# Minibinder design against UPF0342 protein YheA

Target sequence: MAVNFYDVAYDLENALRGSEEFTRLKNLYDEVNADESAKRMFENFRDVQLRLQQKQMAGEEITQEEVTQAQKTVALVQQHEKISQLMEAEQRMSMLIGELNKIIMKPLEELYGSVEG

Starting minibinder: SNHYFSFIERYLILKVILLRTELKKLGDKKAVAEQSRKFIEAVAKGSFAYPALQSIAEELEKIIAKRRAAQ

Folding the sequences together gives this model.
């Protein structure tokens, strides 16, 4: 019987959705968005990040005042219990996805050799 | 799209921007240009940029540390 790899992929989706990694990520994401103070801190952080990213892409200089503001914003996010836990959960999810992608890519890596460069 | 960056990715983007700004102040234009290209490519790919952004931040930290130790 030939395996329908889309059926297997949907089984993987279900396993991921029920995993400890995804469950933790979803709970923390919902907690941050339900906490008005945390949500406002994230929104300010996002606005600083987007503005500086836009300036960087446009070749505009980032002022010392902007550096100081961004450094303070980074520190606040790092010290925030819920946001820092959410970022840790996101990191674990990214690592899990990378491991799964490595498994999926293994036949192609064996055929073409390492894709290091 | 506003949907392709997670919290950790936005954090790393801002961190890389700050590190690049510091490297510019140290005067290493070649290193800044090389890391700028890698940063632009990572951001353009969107989702799942975390490993690339983390690698860029770590490399920038190493370059800055070397420049400061040489002064």
């Amino acid at each position: 019987m030939a395996v329908n790899f889309y059926d297997v992929a949907y089984d993987l989706e279900n396993a991921l959705r029920g995993s400890e990694e995804f469950t933790r990520l979803k709970n923390l994401y919902d907690e941050v968005n339900a906490d008005e103070s945390a949500k406002r801190m994230f929104e300010n952080f996002r606005d600083v990040q987007l503005r500086l990213q836009q300036k960087q892409m446009a070749g505009e200089e980032i002022t010392q005042e902007e550096v100081t503001q961004a450094q303070k914003t980074v520190a606040l996010v790092q010290q925030h219990e819920k946001i820092s836990q959410l970022m840790e959960a996101e990191q674990r999810m990214s690592m899990l996805i990378g491991e799964l992608n490595k498994i999926i890519m293994k036949p192609l890596e064996e055929l073409y050799g390492s894709v290091e460069g | 799209s506003n949907h392709y960056f997670s919290f950790i990715e936005r954090y790393l983007i801002l961190k890389v921007i700050l590190l690049r700004t510091e490297l510019k102040k140290l005067g290493d234009k070649k290193a800044v240009a090389e890391q700028s290209r890698k940063f632009i490519e990572a951001v353009a790919k969107g989702s799942f940029a975390y490993p690339a952004l983390q690698s860029i931040a770590e490399e920038l930290e190493k370059i800055i540390a070397k420049r400061r130790a040489a002064q």

All structures here are modeled, and every effect on binding is a prediction drawn from them rather than a measurement.

## The start of helix 1

As a variant of the starting design, our first parent, p.Ile8Val is predicted to bind about equally well. Near the start of binder helix 1, valine keeps isoleucine's packing against target Met87 and Glu90 and its backbone hydrogen bond to Glu90, so the extra carbon seems dispensable. Binder Ile40 loses touch with target Met57. The parent is unchanged.

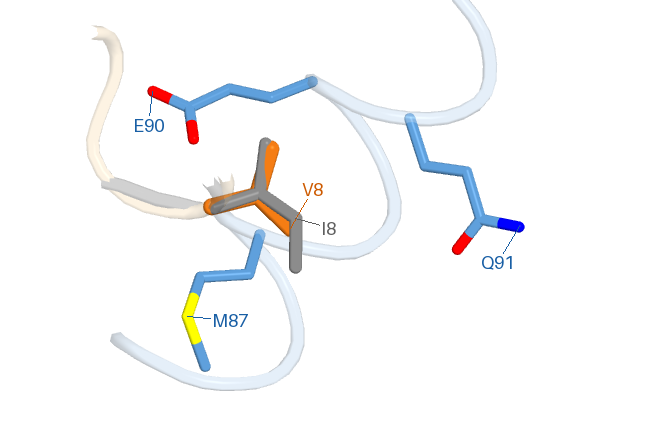
Binder p.Ile8Val beside target Met87, Glu90 and Gln91, with the old side chain gray, the new one orange and target residues blue. Each close-up shows one of several predicted models, with close polar atoms joined by dashes; a bond that most other predictions lack is treated as absent in the text.

Next door, p.Phe7Met improves predicted affinity. Phenylalanine lies against target Val32, Phe42, Ile83, Leu86 and Met87. Methionine trades Val32 and Leu86 for target Phe45 and Val77, keeping the backbone hydrogen bond to target Glu90. Its flexible chain may settle into this hydrophobic pocket more easily in this parent. The variant becomes the new parent.

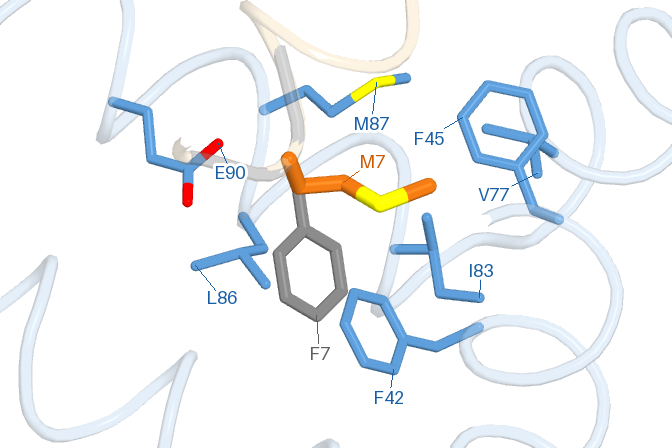
Binder p.Phe7Met with target Phe42, Phe45, Val77, Ile83, Leu86, Met87 and Glu90.

## The middle of helix 1 and the Phe48 loop

The variant combining p.Tyr11Glu, p.Leu18Phe, p.Phe39Met and p.Phe48His is expected to lose a great deal of affinity. No reliable bound arrangement emerges, so only the old contacts can guide us. Binder Tyr11 packs against target Phe45, Val74, Gln78 and Met87 and hydrogen-bonds to Gln78. Binder Leu18 meets target Val67, Ala70 and Gln71, while binder Phe39 grazes target Gln56 and binder Phe48 rests on target Ile97. Placing a charge in the tyrosine's largely nonpolar surroundings could be costly, but the substitutions cannot be judged separately. The parent stays.

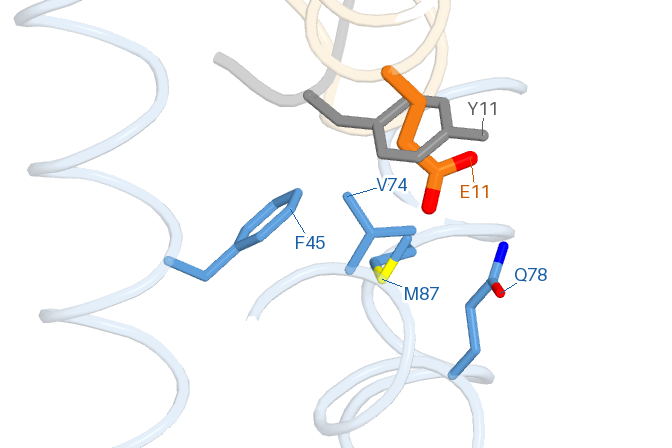
Binder p.Tyr11Glu with target Phe45, Val74, Gln78 and Met87.

A variant with p.Tyr11Ser, p.Phe39Tyr and p.Phe48Gln is predicted to bind less avidly than the parent. Serine only brushes target Phe45 and Met87 and loses the hydrogen bond to target Gln78. Glutamine leaves target Ile97 and hardly reaches target Asn101. On binder helix 2, Tyr39 gains packing and a hydrogen bond with target Gln56, but this apparently cannot offset the aromatic packing lost at the other sites. The variant is dropped.

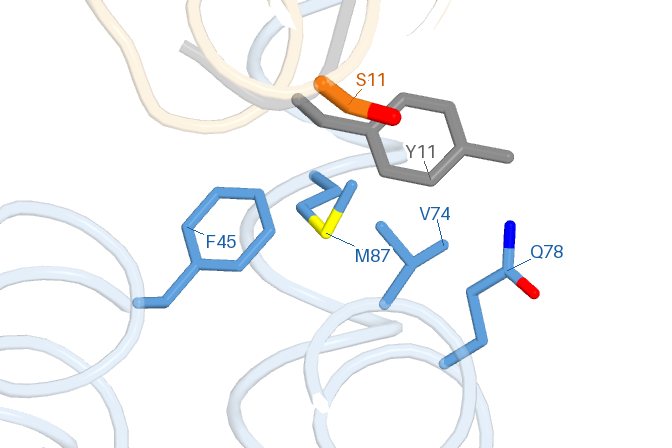
Binder p.Tyr11Ser with target Phe45, Val74, Gln78 and Met87.

With p.Leu14Thr, p.Leu18Met, p.Lys24Asp and p.Phe48Leu together, the design is a weaker predicted binder. Binder Leu14 spans target Phe45, Val48, Gln49, Leu52, Ala70 and Val74, of which the shorter, more polar threonine reaches only Phe45 and Val74. Binder Met18 lets go of target Val67, though binder Thr21 picks it up. Binder Leu48 has no stable contact, and position 24 has none before or after. Thinner hydrophobic packing is a plausible cause, and the parent is retained.

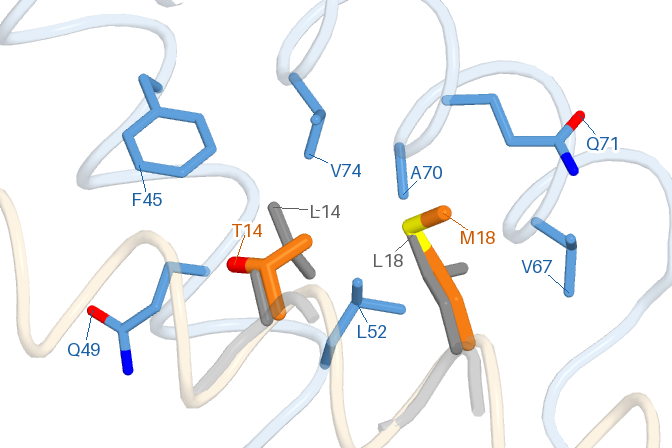
Binder p.Leu14Thr and p.Leu18Met with target Phe45, Gln49, Leu52, Val67, Ala70, Gln71 and Val74.

## Around target Glu90 and along the flanks

Combining p.Ser6Thr, p.Met7Phe and p.Ala44Glu improves modeled affinity. In the binder's opening loop, Thr6 lies against target Glu90 as serine did. The restored Phe7 keeps target Phe42 and the backbone bond to Glu90, and packs against Leu86 and Glu90 in place of target Phe45, Val77, Ile83 and Met87. Position 44, on binder helix 2, makes no lasting contact either way, while binder Phe39 gains target Met57. These contacts do not clearly explain the gain, and since methionine was favored earlier, we cannot credit phenylalanine alone. All three substitutions pass into the new parent.

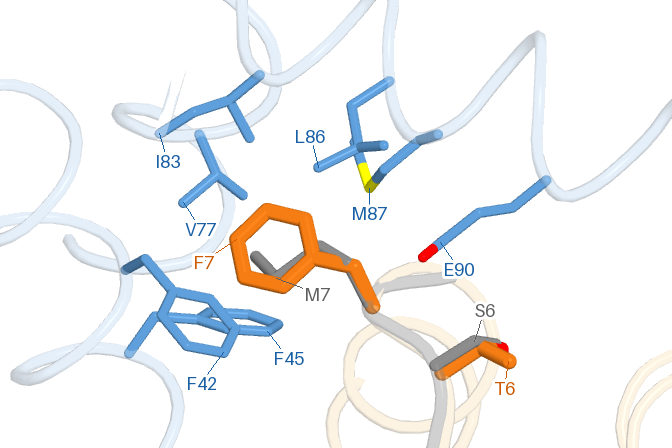
Binder p.Met7Phe and p.Ser6Thr with target Phe42, Phe45, Val77, Ile83, Leu86, Met87 and Glu90.

The variant carrying p.Phe7Pro, p.Val43Leu, p.Phe48Gln and p.Tyr50Ser is predicted to lose much of its affinity. Proline gives up target Leu86 and, lacking an amide hydrogen, cannot donate the backbone bond to target Glu90. Binder Gln48 abandons target Ser94 and Ile97. On binder helix 3, Ser50 barely reaches target Gln91 and Ser94 and loses tyrosine's hydrogen bond to Gln91. Binder Leu43 adds target Met57 to its contact with Gln53, but binder Phe39 loses Met57. Weakening several anchors at once probably explains the decline, and the parent stands.

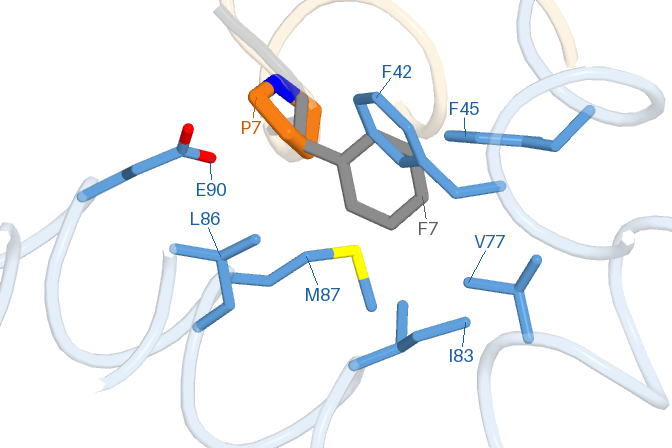
Binder p.Phe7Pro with target Phe42, Phe45, Val77, Ile83, Leu86, Met87 and Glu90.

The p.Thr6Tyr, p.Phe39His and p.Phe48Ile variant is expected to bind far less avidly than the parent. Binder Tyr6 swaps packing on target Glu90 for target Phe42 and a backbone bond to Glu90, and binder Phe5 gains target Met93 and Ser94. However, binder His39 loses target Met57, and binder Ile48 loses target Ser94 and Ile97. Binder Ile40 and Val43 also release target Met57 and Gln53, respectively, suggesting that helix 2 has loosened. Nothing is carried forward.

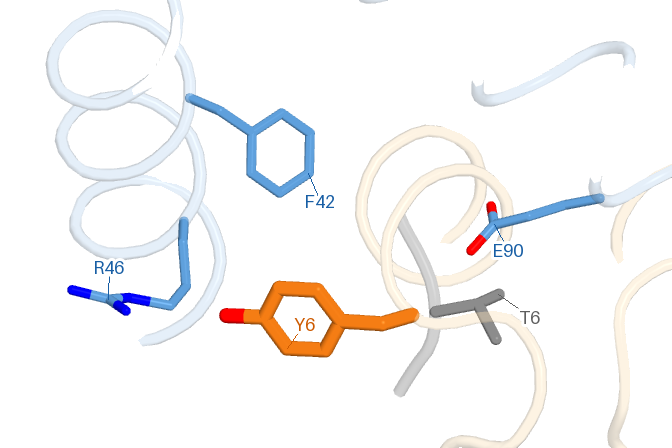
Binder p.Thr6Tyr with target Phe42, Arg46 and Glu90.

## Near target Gln56 and Ile62

As a variant of the parent, the combination of p.Arg20Ile, p.Thr21Val, p.Gln54Lys and p.Ala57Leu is a stronger predicted binder. Farther along binder helix 1, Ile20 gives up arginine's hydrogen bond and only skims target Gln56, which now bonds to binder Ser36. Where binder Thr21 grazed target Ile62 and Val67, valine packs against Ile62; a methyl in place of a hydroxyl should suit that nonpolar neighbor. Binder Glu44 also gains target Met57. Positions 54 and 57, on binder helix 3, make no persistent target contact before or after, so any contribution is probably indirect. No substitution is isolated here, and the whole set forms the new parent.

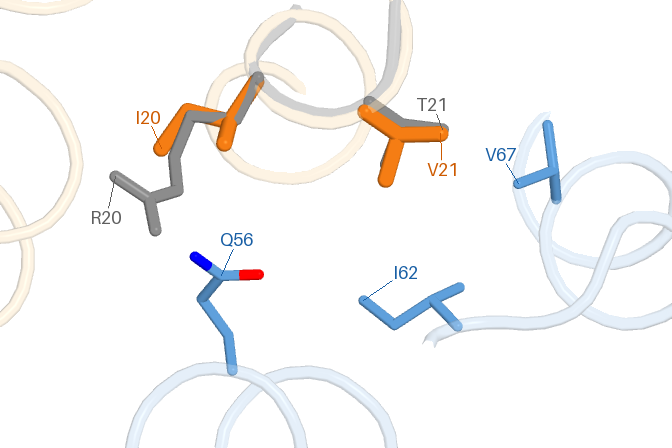
Binder p.Thr21Val and p.Arg20Ile with target Gln56, Ile62 and Val67.

## The helix 1 face and positions outside it

Introducing p.Phe7Asp, p.Ile8Leu and p.Ile17Leu greatly weakens predicted affinity. In this parent, binder Phe7 packs against target Tyr29, Val32, Phe42, Leu86 and Glu90. Aspartate retains Phe42 and the backbone bond to Glu90, and forms a salt bridge with target Arg46, but brings its negative charge close to Glu90. Binder Leu8 keeps target Met87 and reaches Gln91 while losing both packing and its backbone bond with Glu90. Binder Leu17 keeps target Leu52 and Gln56 but loses Gln53. The salt bridge seems poor compensation for repulsion and a vacated hydrophobic pocket. We keep the parent.

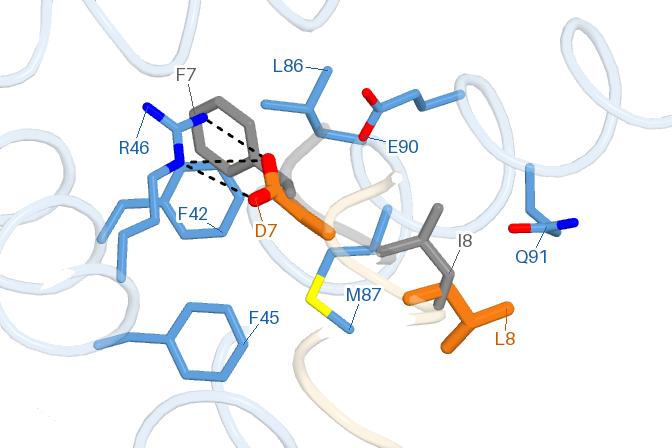
Binder p.Phe7Asp and p.Ile8Leu with target Phe42, Phe45, Arg46, Leu86, Met87, Glu90 and Gln91.

The p.Lys45Met variant is expected to keep roughly the parent's affinity. Neither side chain at this position on binder helix 2 engages the target consistently, so removing the charge presumably matters little to the interface. Lys45 remains.

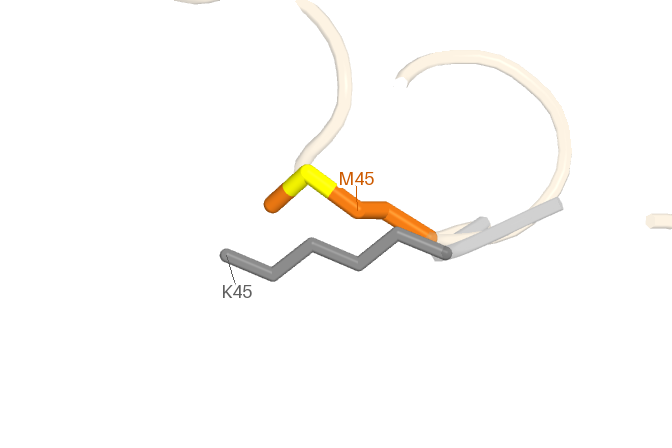
Binder p.Lys45Met, with no target residue near enough to be drawn.

In the current background, p.Phe7Met is predicted to bind about as well as the parent. Methionine again reaches target Phe45, Val77, Ile83 and Met87, giving up Tyr29, Val32, Leu86 and packing on Glu90, while keeping Phe42 and the backbone bond. The pocket appears to accept either residue, and methionine's earlier advantage seems to depend on the rest of the binder. Phe7 stays.

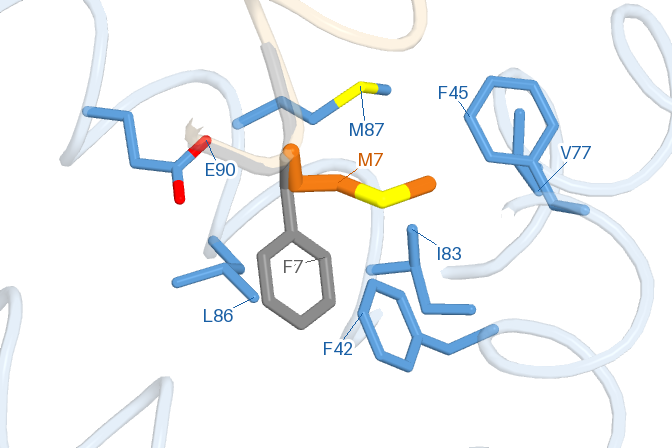
Binder p.Phe7Met with target Phe42, Phe45, Val77, Ile83, Leu86, Met87 and Glu90.

With p.Ile64Val, the design is predicted to be about as effective a binder as the parent. This position on binder helix 3 has no sustained target contact with either residue, consistent with the neutral result. The parent is unchanged.

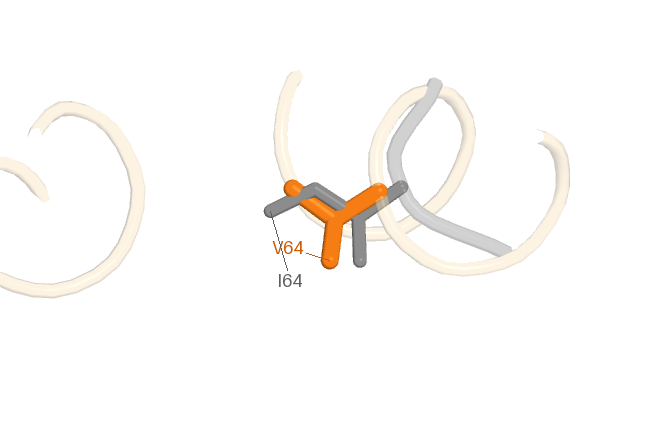
Binder p.Ile64Val, with no target residue within drawing range.

The reversion p.Thr6Ser leaves modeled affinity essentially as it is. Both small side chains lie against target Glu90, so threonine's methyl appears to add little in this parent. Thr6 is retained.

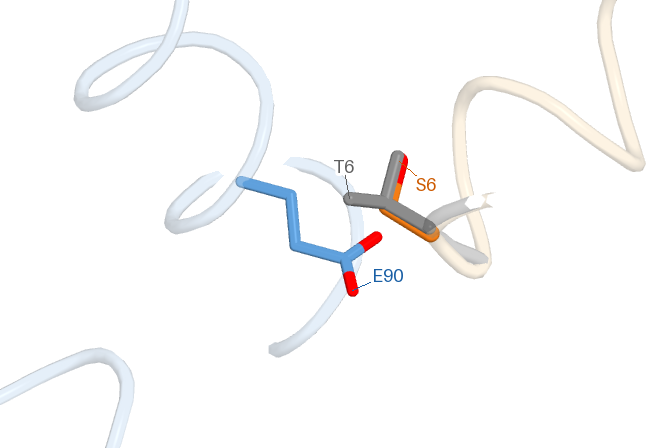
Binder p.Thr6Ser beside target Glu90.

The variant with p.Phe5Arg, p.Phe7Leu, p.Leu14Ile and p.Ile17Val is expected to lose affinity. Binder loop position 5 only grazes the target either way. Binder Leu7 keeps target Phe42, Leu86 and the backbone bond, but exchanges packing on Tyr29, Val32 and Glu90 for Phe45 and Met87. Binder Ile14 trades target Ala70 for Val48. The shorter binder Val17 keeps target Gln56 and finds Ile62 but loses Leu52 and Gln53. Binder Arg10 and Phe39 also lose target Phe42 and Met57, respectively. Shape may matter as well as hydrophobicity, though no single cause is established. The parent stays.

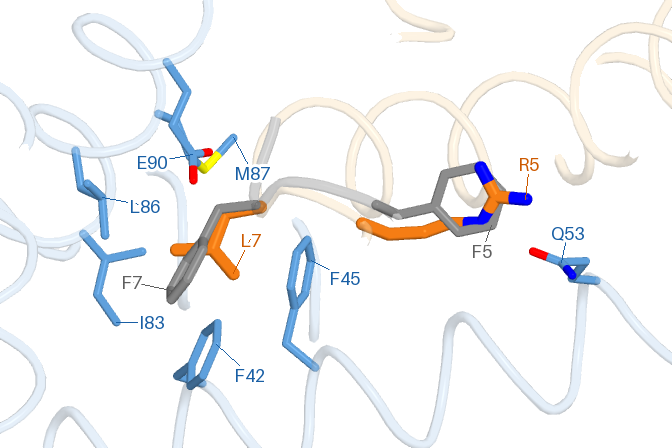
Binder p.Phe7Leu and p.Phe5Arg with target Phe42, Phe45, Gln53, Ile83, Leu86, Met87 and Glu90.

The p.Arg10Leu, p.Leu18Met, p.Ser36Tyr and p.Val43Asn variant is predicted to bind much less avidly. Binder Leu10 preserves arginine's packing on target Phe42, Phe45, Arg46 and Gln49 but cannot make its hydrogen bond to Gln49. Binder Met18 again loses target Val67, and the polar binder Asn43 scarcely meets target Gln53 and Met57, where valine packed. Binder Tyr36 replaces serine's bond to target Gln56 with packing there and bonds to the backbone of Gln56 and Met57, while binder Phe39 loses Gln56. The losses together seem to outweigh those gains, and the variant is set aside.

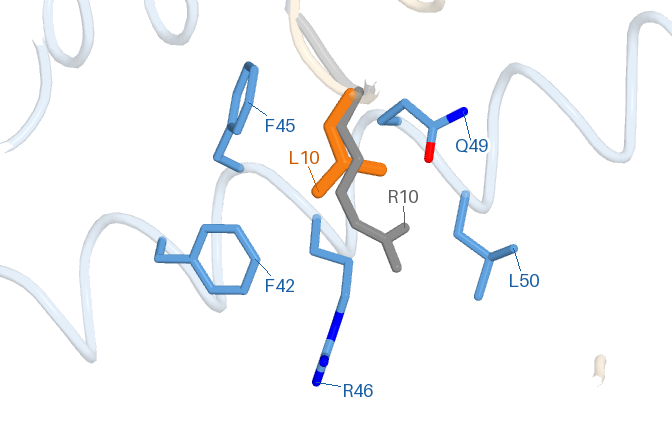
Binder p.Arg10Leu with target Phe42, Phe45, Arg46, Gln49 and Leu50.

## What YheA asks of a binder

The best design differs from the start by p.Ser6Thr, p.Arg20Ile, p.Thr21Val, p.Ala44Glu, p.Gln54Lys and p.Ala57Leu. It is predicted to bind far better, and its interface is modeled with confidence.

Final sequence: SNHYFTFIERYLILKVILLIVELKKLGDKKAVAEQSRKFIEAVEKGSFAYPALKSILEELEKIIAKRRAAQ

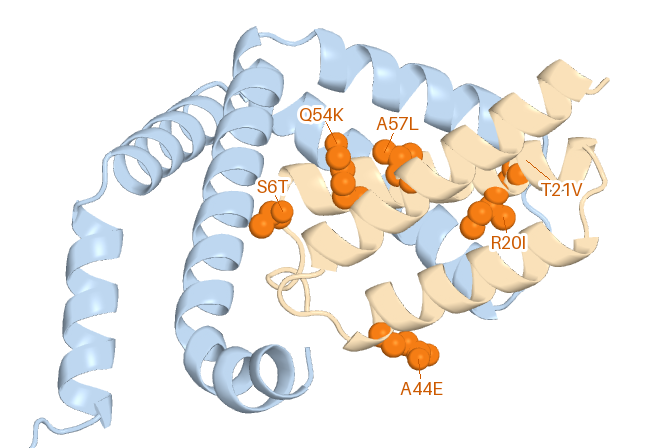
The whole final complex, with the target pale blue, the binder pale orange and side chains that differ from the start as orange spheres.

The predictions favor a largely hydrophobic face on binder helix 1. They support phenylalanine or methionine at position 7, beside target Phe42, and isoleucine or valine at position 8, with both backbones bonded to target Glu90. Serine or threonine suffices at position 6. Binder Leu14, Ile17, Leu18 and Val21 extend the packing across target Phe45, Leu52, Val67, Val74 and Ile62. Binder Arg10 and Tyr11 combine bulk with hydrogen bonds to target Gln49 and Gln78.

On the flanks, the models favor nonpolar binder Phe39, Ile40 and Val43 around target Met57, and aromatic binder Phe48 and Tyr50 along target Gln91, Ser94 and Ile97. Every variant replacing Phe48 is predicted to be weaker, although each carries other substitutions too.

The same caution applies to what the predictions disfavor: proline or aspartate at binder position 7, small or charged replacements for Tyr11, and shorter or more polar side chains at the packing positions. A new hydrogen bond or salt bridge does not appear to make up for losing those anchors.